# Shaping a minibinder against FliT

A lone tryptophan sits at the start of a helix in the flagellar protein FliT of Enterobacterales, the target of this 92-residue minibinder. Every structure and outcome described here comes from prediction, and none has been measured.

Target sequence: MDDIQLIQFLANALKSATQQRDWVQVRNVDKQIASLLSSLSGQPLSEQKRQALMMLKDTHHRVNEICRQQSAELEHKMALHRNNREGAIAYATFGGDEDSE

Starting binder: MSEKAEKYLEILKKELKKAIEELEEALKEAEDAGYPKSYIEKKKRLIDDAKEILEEGDADALSDIIEDAQGEVALSFFVRAFLEYLLEEDED

Modelled complex:
């Protein structure tokens, strides 16, 4: 698989893993992209290879925006877990109902 | 708890622990790079919250946050920066 085919393959793999919300796979693809980019360092870029890398950059940027949403979601869930613990403590303190909720 | 439920809980804790270790590495890299203190403190709080769930959470709490924690560390800053570097026909 030549470099252009590999760049295109990794961009598509990144899209697919993101659409499936398979973040472990997104991270694995990201590591493969890192390896590819390191191998390209110091080499002249053909116009076709440059265009493929620009498409990969665009794809990577879009996935990054989705991952930033994951960060906000994680913060939100952590706040809910903290509030639930605080609420459970308050509920137990005022203690009413022991049997059913 | 059934044997399957105990094994499931063990798997969840293993996965969350791995994600927490990656978050700690990313935090250390951000500290070394001189990121703003507010960013560092926010990430530390996130990690501390995740560690509390790792130690005290049931399967529901663990499963609720694992996917998001994995998403938080899914893309490295390195790949983005390197792509910009390689394609640096600077817009200056």
């Amino acid at each position: 698989m030549d470099d252009i085919q590999l760049i295109q393959f990794l961009a598509n793999a990144l899209k697919s893993a993101t659409q499936q919300r398979d973040w472990v796979q997104v991270r694995n693809v990201d590591k493969q992209i890192a390896s590819l980019l390191s191998s390209l360092s110091g080499q002249p870029l053909s116009e076709q290879k440059r265009q493929a890398l620009m498409m990969l950059k665009d794809t990577h940027h879009r996935v990054n925006e989705i991952c930033r949403q994951q960060s906000a979601e994680l913060e939100h869930k952590m706040a809910l877990h903290r509030n639930n613990r605080e609420g459970a403590i308050a509920y137990a303190t005022f203690g009413g109902d022991e049997d059913s909720e | 708890m059934s044997e399957k439920a105990e094994k499931y809980l063990e798997i969840l804790k293993k996965e969350l622990k791995k994600a927490i270790e990656e978050l700690e590495e990313a935090l250390k890299e951000a500290e070394d790079a001189g990121y703003p203190k507010s960013y560092i403190e926010k990430k530390k709080r996130l990690i501390d919250d995740a560690k509390e769930i790792l130690e005290e959470g049931d399967a529901d709490a663990l499963s609720d946050i694992i996917e998001d924690a994995q998403g938080e560390v899914a893309l490295s800053f390195f790949v983005r920066a390197f792509l910009e570097y390689l394609l640096e026909e600077d817009e200056d």

Each round applies its changes to the template, the best design so far. Target residues are always marked as the target's or FliT's, and all others belong to the binder.

## Helix 2 and the C-terminal stretch

Round 1 combines L46F, S76I and E89Q, and ranks lower than the starting design. The changes lie in helix 2, the loop before helix 4, and helix 4 itself. Neither design docks convincingly, so contacts cannot explain the drop.

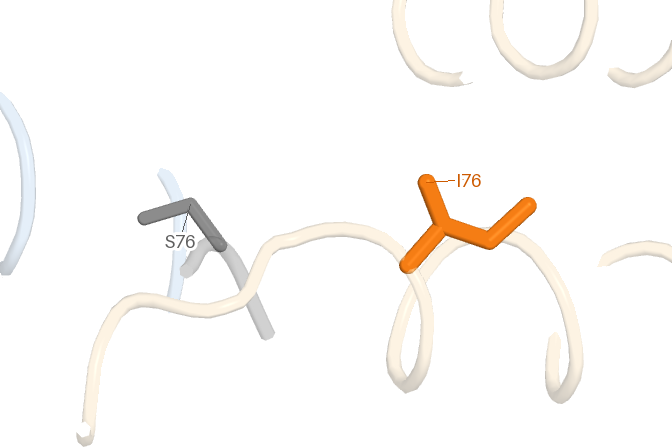
S76I with the old binder laid onto the new pose, in the colours used throughout: old side chain gray, new one orange, and target residues blue (none is near enough here). Dashes in these pictures mark polar contacts in a single prediction; the text follows the consensus of the predictions, so the two can differ.

In round 2, V73A in helix 3 and L87R in helix 4 score about level with the start, which remains the template. Neither new side chain keeps a consistent contact with FliT.

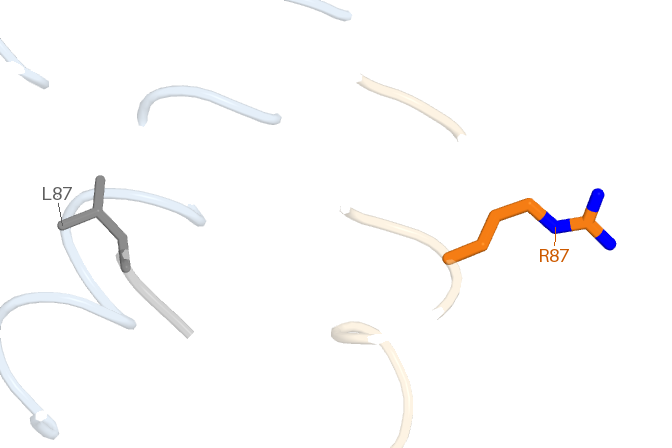
L87R with the old binder laid onto the new pose and no target residue in range.

Round 3 tries L46I alone, and the ranking hardly moves. The model still cannot place the binder reliably, so this says little about position 46, and the change is dropped.

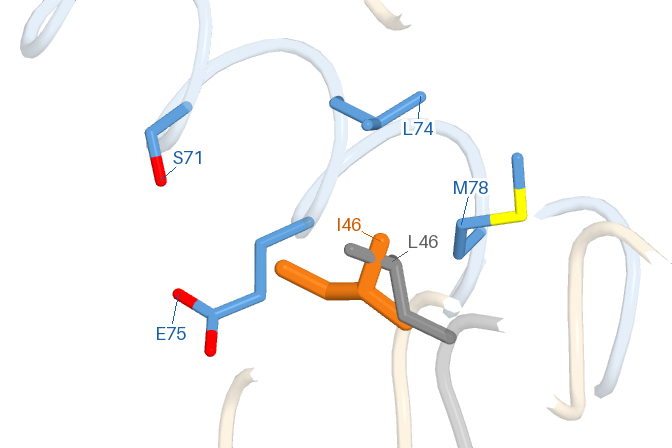
L46I beside target S71, L74, E75 and M78.

With E22Q and F82L, round 4 scores far above the template. The binder now has a defined placement, with Q22 in helix 1 against target R27 and L82 in helix 4 against target L37. Leucine may fit that hydrophobic surface better than a bulky ring, though the two changes cannot be separated. Both carry forward.

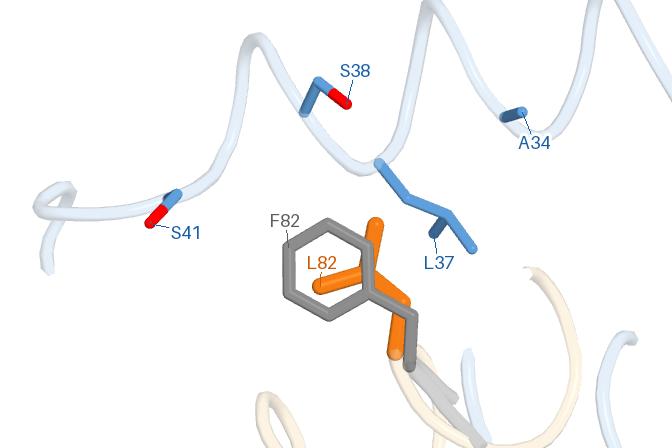
F82L with target A34, L37, S38 and S41.

## The connecting loop, helix 4 and the acids of helix 2

Round 5 brings E52D, Q70V and L75R, and is predicted to weaken binding greatly. In the template, E52 in helix 2 forms a salt bridge with target R85, Q70 in helix 3 rests on target V24, and the loop residue L75 nestles among target V26, D30, H60, V63, N64 and C67. The variant has no reliable placement and is discarded. Forcing a charge into the leucine's pocket is a likely cause, though the other changes may contribute.

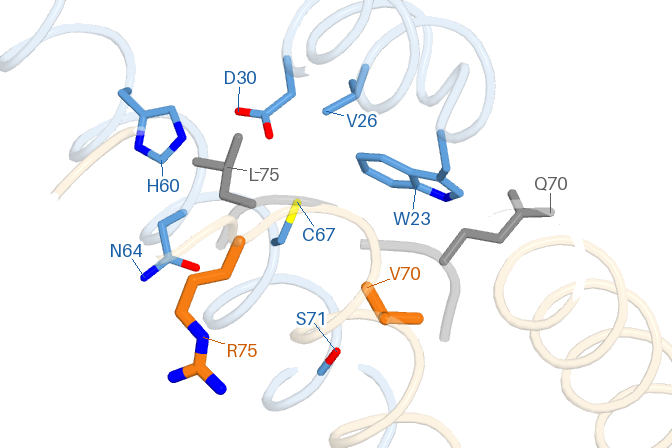
L75R and Q70V with target W23, V26, D30, H60, N64 and C67.

L83F, the only change in round 6, is predicted to strengthen binding. Leucine at this helix 4 position touches target L37, L56 and K57. Phenylalanine keeps those neighbours and also reaches target I33 and H60, suggesting that the ring fills the groove between two FliT helices more completely. F83 joins the template, even though S76 loses a hydrogen bond to target D30 and V79 loses contact with target I33.

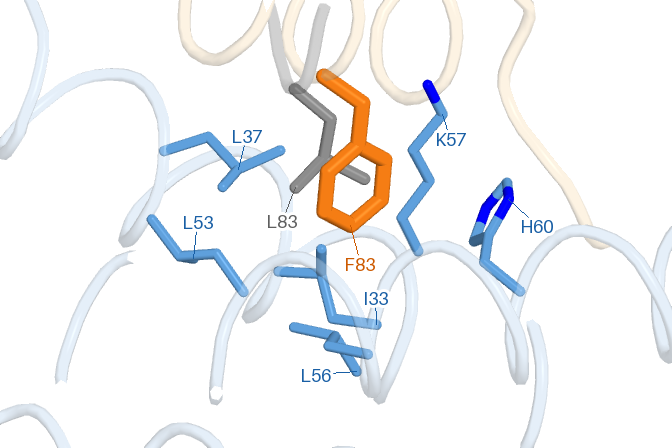
L83F among target I33, L37, L53, L56, K57 and H60.

Round 7 pairs D49L with F83D and ranks far lower. D83 gives up the ring's groove contacts, as might be expected of a charge facing hydrophobic walls. In helix 2, L49 still touches target M78 but cannot keep the aspartate's salt bridge to target R82. The binder shifts on the target, and either loss could be responsible. The template stands.

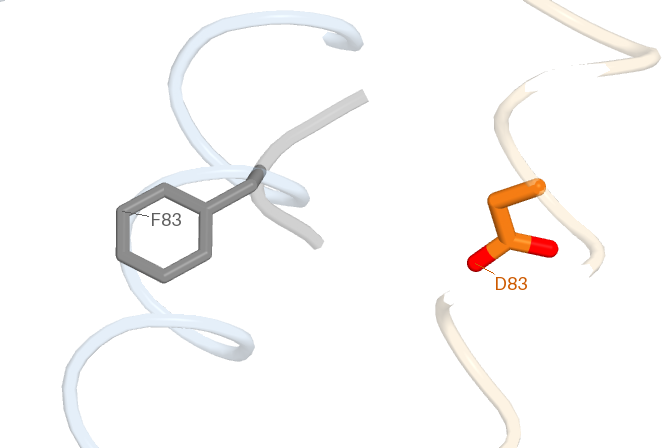
F83D with the old binder laid onto the new pose and no target residue close enough to draw.

The round 8 variant, Q22W with A74F, is expected to be a weaker binder and is set aside. W22 keeps target R27 and adds target V24. In the loop, however, A74 fits against target W23 and V26, whereas F74 only grazes target D30, and neighbouring V73 loses its backbone hydrogen bond to target R27. The space by the tryptophan may be too tight for a ring.

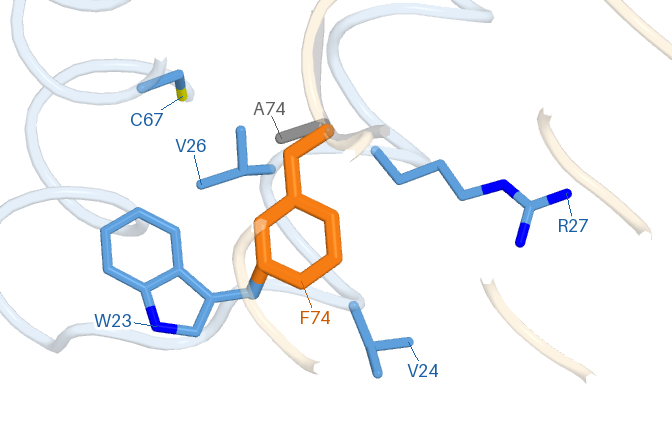
A74F near target W23, V24, V26, R27 and C67.

Round 9 tests D49R alone, which scores far below the template and is dropped. The aspartate lies against target M78 and pairs with target R82, while the arginine variant no longer docks with any certainty. Repulsion between the two arginines is the natural inference, and a need for an acid here also fits round 7.

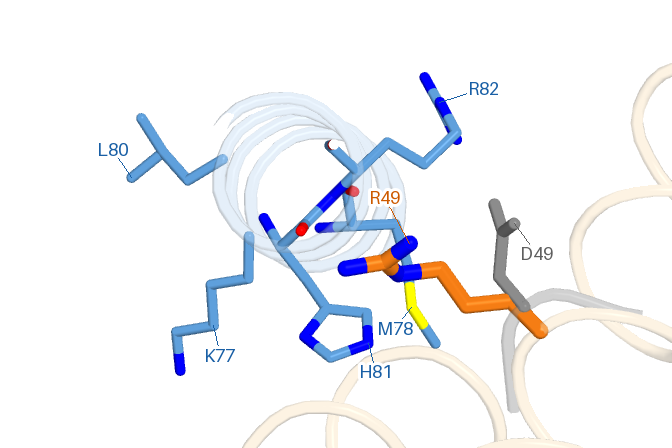
D49R laid onto the earlier design's pose, with target K77, M78, L80, H81 and R82.

## Helices 2 and 3 along FliT's long helix

K42R and D68N together rank higher in round 10 and enter the template. R42 in helix 2 preserves the lysine's salt bridge to target E75. In helix 3, N68 trades a salt bridge with target K77 for hydrogen bonds to target Q70, E73 and K77, while staying against target L74. An amide can both donate and accept hydrogen bonds, which may suit this patch of mixed charge, although neither change is tested alone. Elsewhere, S76 regains its bond to target D30.

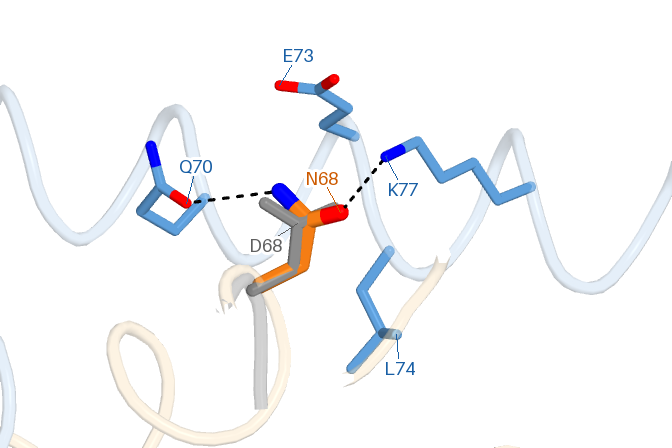
D68N with target Q70, E73, L74 and K77.

Round 11 makes D49E and V73A, which are predicted to weaken binding and are not kept. E49 retains the salt bridge to target R82 but no longer lies snugly against it, and E52 loses its bridge to target R85. A73 only brushes target R27, without the backbone hydrogen bond that V73 makes. The longer acid may fit less well, or valine may help position the backbone.

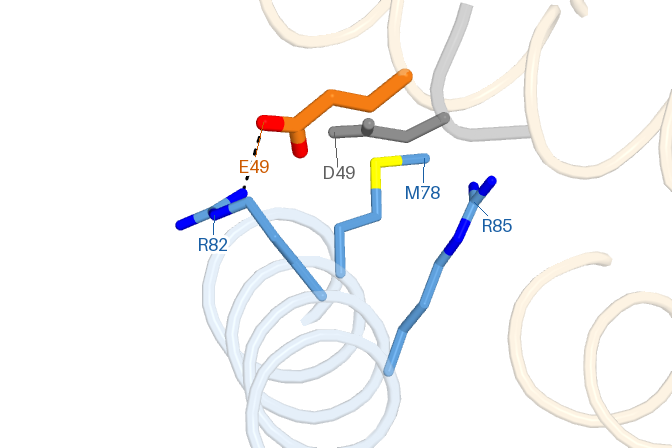
D49E beside target M78, R82 and R85.

In round 12, R42N, R45E and Q70L score far below the template, which stays in place. The short, neutral N42 loses the salt bridge to target E75. R45E removes a positive charge near target R82, but the glutamate gains no bridge in return. L70 moves from target V24 to target W23, and E67 loses its bridge to target R21. Lost polar contacts plausibly contribute, but no single change can be blamed.

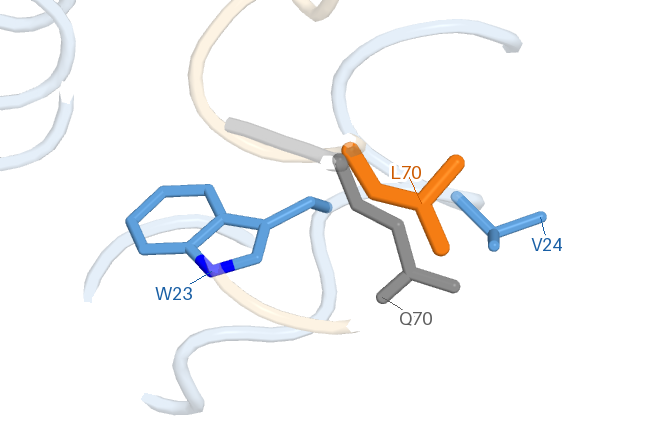
Q70L next to target W23 and V24.

Round 13 introduces E52S, E67L and G71N, and ranks lower. S52 cannot replace the salt bridge to target R85. In helix 3, L67 touches target W23 and L74 but forfeits the glutamate's bridge to target R21 and hydrogen bond to target W23. N71 presses on target W23 and C67, which glycine only skims. The new packing apparently fails to repay the polar losses, and L46 loses its contacts too. None of these changes is retained.

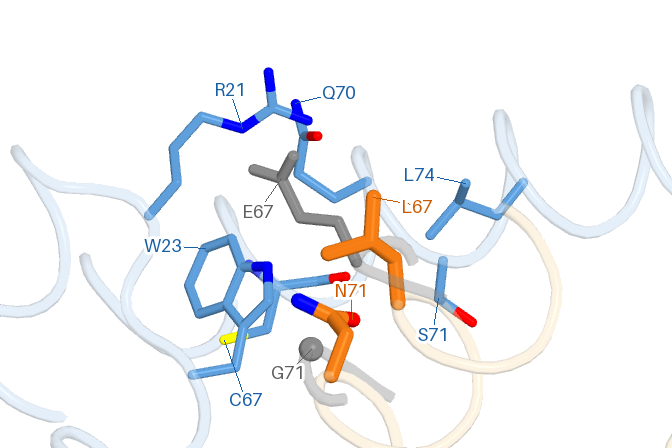
E67L and G71N with target R21, W23, C67, Q70, S71 and L74.

## The patches around target L74 and W23

A26N and L46I make the round 14 design an expected weaker binder, so the template is unchanged. Position 26 in helix 1 has no lasting target contact either way. L46 lies across target L74, E75 and M78, whereas isoleucine, which branches nearer the backbone, misses target L74. That loss may matter, or asparagine, a poorer helix former than alanine, may unsettle helix 1.

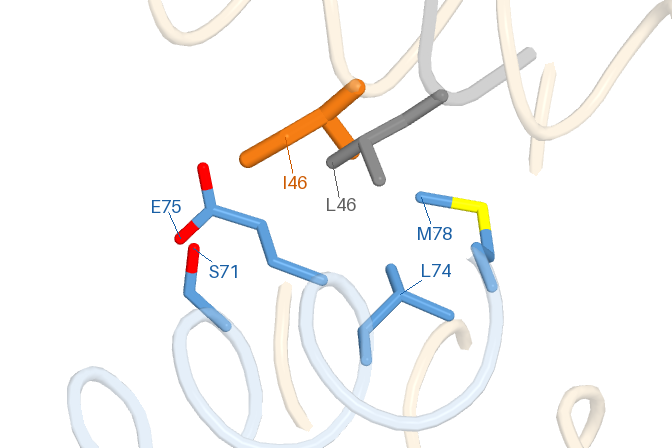
L46I against target S71, L74, E75 and M78.

Round 15 combines L46I with Q70R and scores about the same as the template. I46 again misses target L74, while R70 leans on target W23 instead of target V24. The changes may each be nearly neutral, or they may cancel. Neither is adopted in this round.

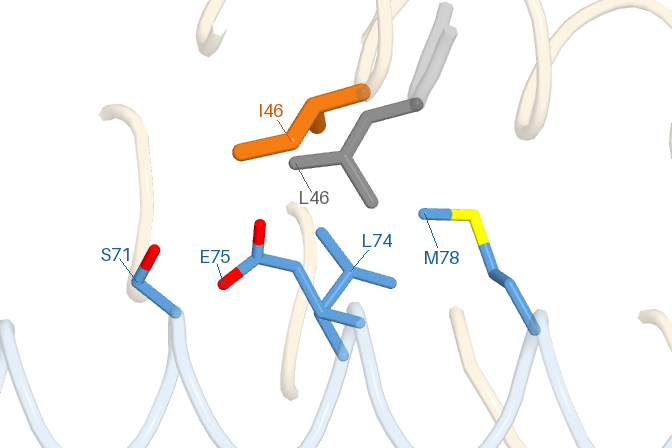
L46I with target S71, L74, E75 and M78 around it.

Y39E, L62I and Q70R, in round 16, are predicted to strengthen binding, and all carry forward. R70 now spans target W23 and V24, and arginine's long, flat-tipped side chain is well suited to an aromatic face. Positions 39 in helix 2 and 62 in helix 3 hold no steady contact before or after, but could act indirectly, so the credit is uncertain. Elsewhere, E25 gains a salt bridge to target R27 as E67 loses its bridge to target R21.

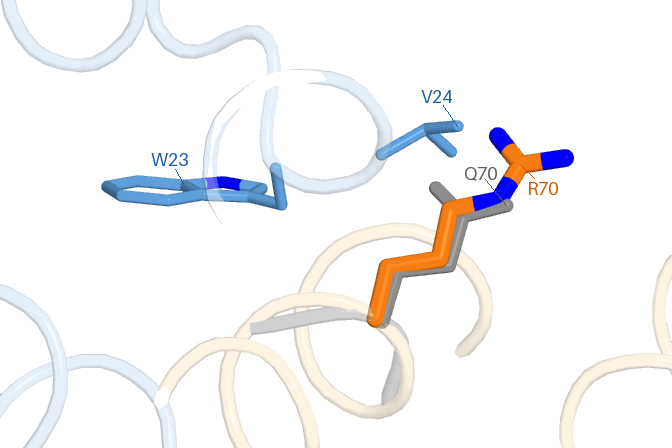
Q70R beside target W23 and V24.

Round 17 applies A26N and L46I to the new template and scores below it. N26, in place of an alanine with no stable contact, scarcely reaches target R27, and I46 exchanges target L74 for target M78. The result echoes round 14 without separating the changes, and both are dropped.

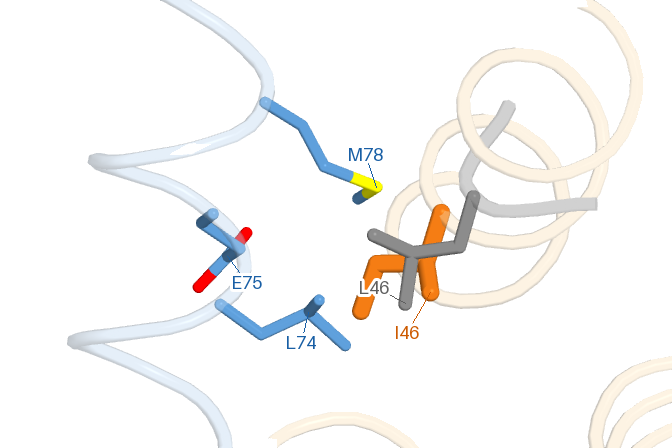
L46I near target L74, E75 and M78.

## The whole interface

The best design comes from round 16. It carries E22Q, Y39E, K42R, L62I, D68N, Q70R, F82L and L83F, ranks far higher than the start, and has a confidently predicted interface.

Final binder: MSEKAEKYLEILKKELKKAIEQLEEALKEAEDAGYPKSEIERKKRLIDDAKEILEEGDADAISDIIENARGEVALSFFVRALFEYLLEEDED

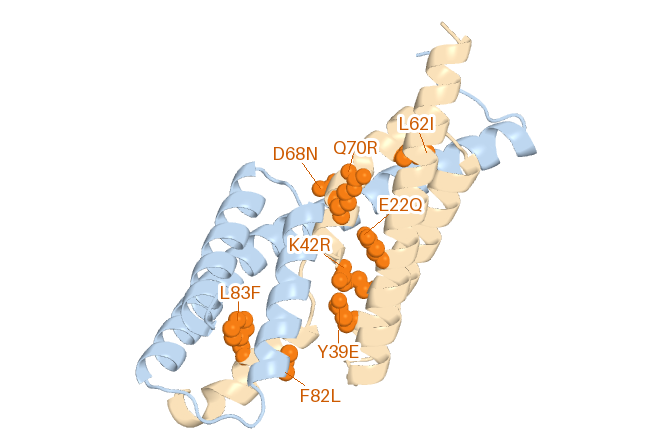
The final complex, with FliT pale blue, the binder pale orange, and side chains that differ from the start as orange spheres.

The predictions favor hydrophobic side chains along the loop and helix 4: L75 in the pocket by target V26 and V63, L82 on target L37, and an aromatic F83 between target I33 and H60. V79, L86 and L87 extend that surface. Around target W23 and R27, the favored combination is V73, a small A74 and a long R70.

Along FliT's long helix, the models prefer complementary polar groups: D49 opposite target R82, E52 opposite target R85, a positive residue at 42 opposite target E75, and an amide at 68 by target E73 and K77. Between them, L46 covers target L74.

The firmest lessons, from single changes, are to prefer phenylalanine over leucine at 83 and to avoid arginine at 49. Less directly, the predictions argue against charges at 75 or 83, bulk at 74, and stripping helix 2 of its salt bridges.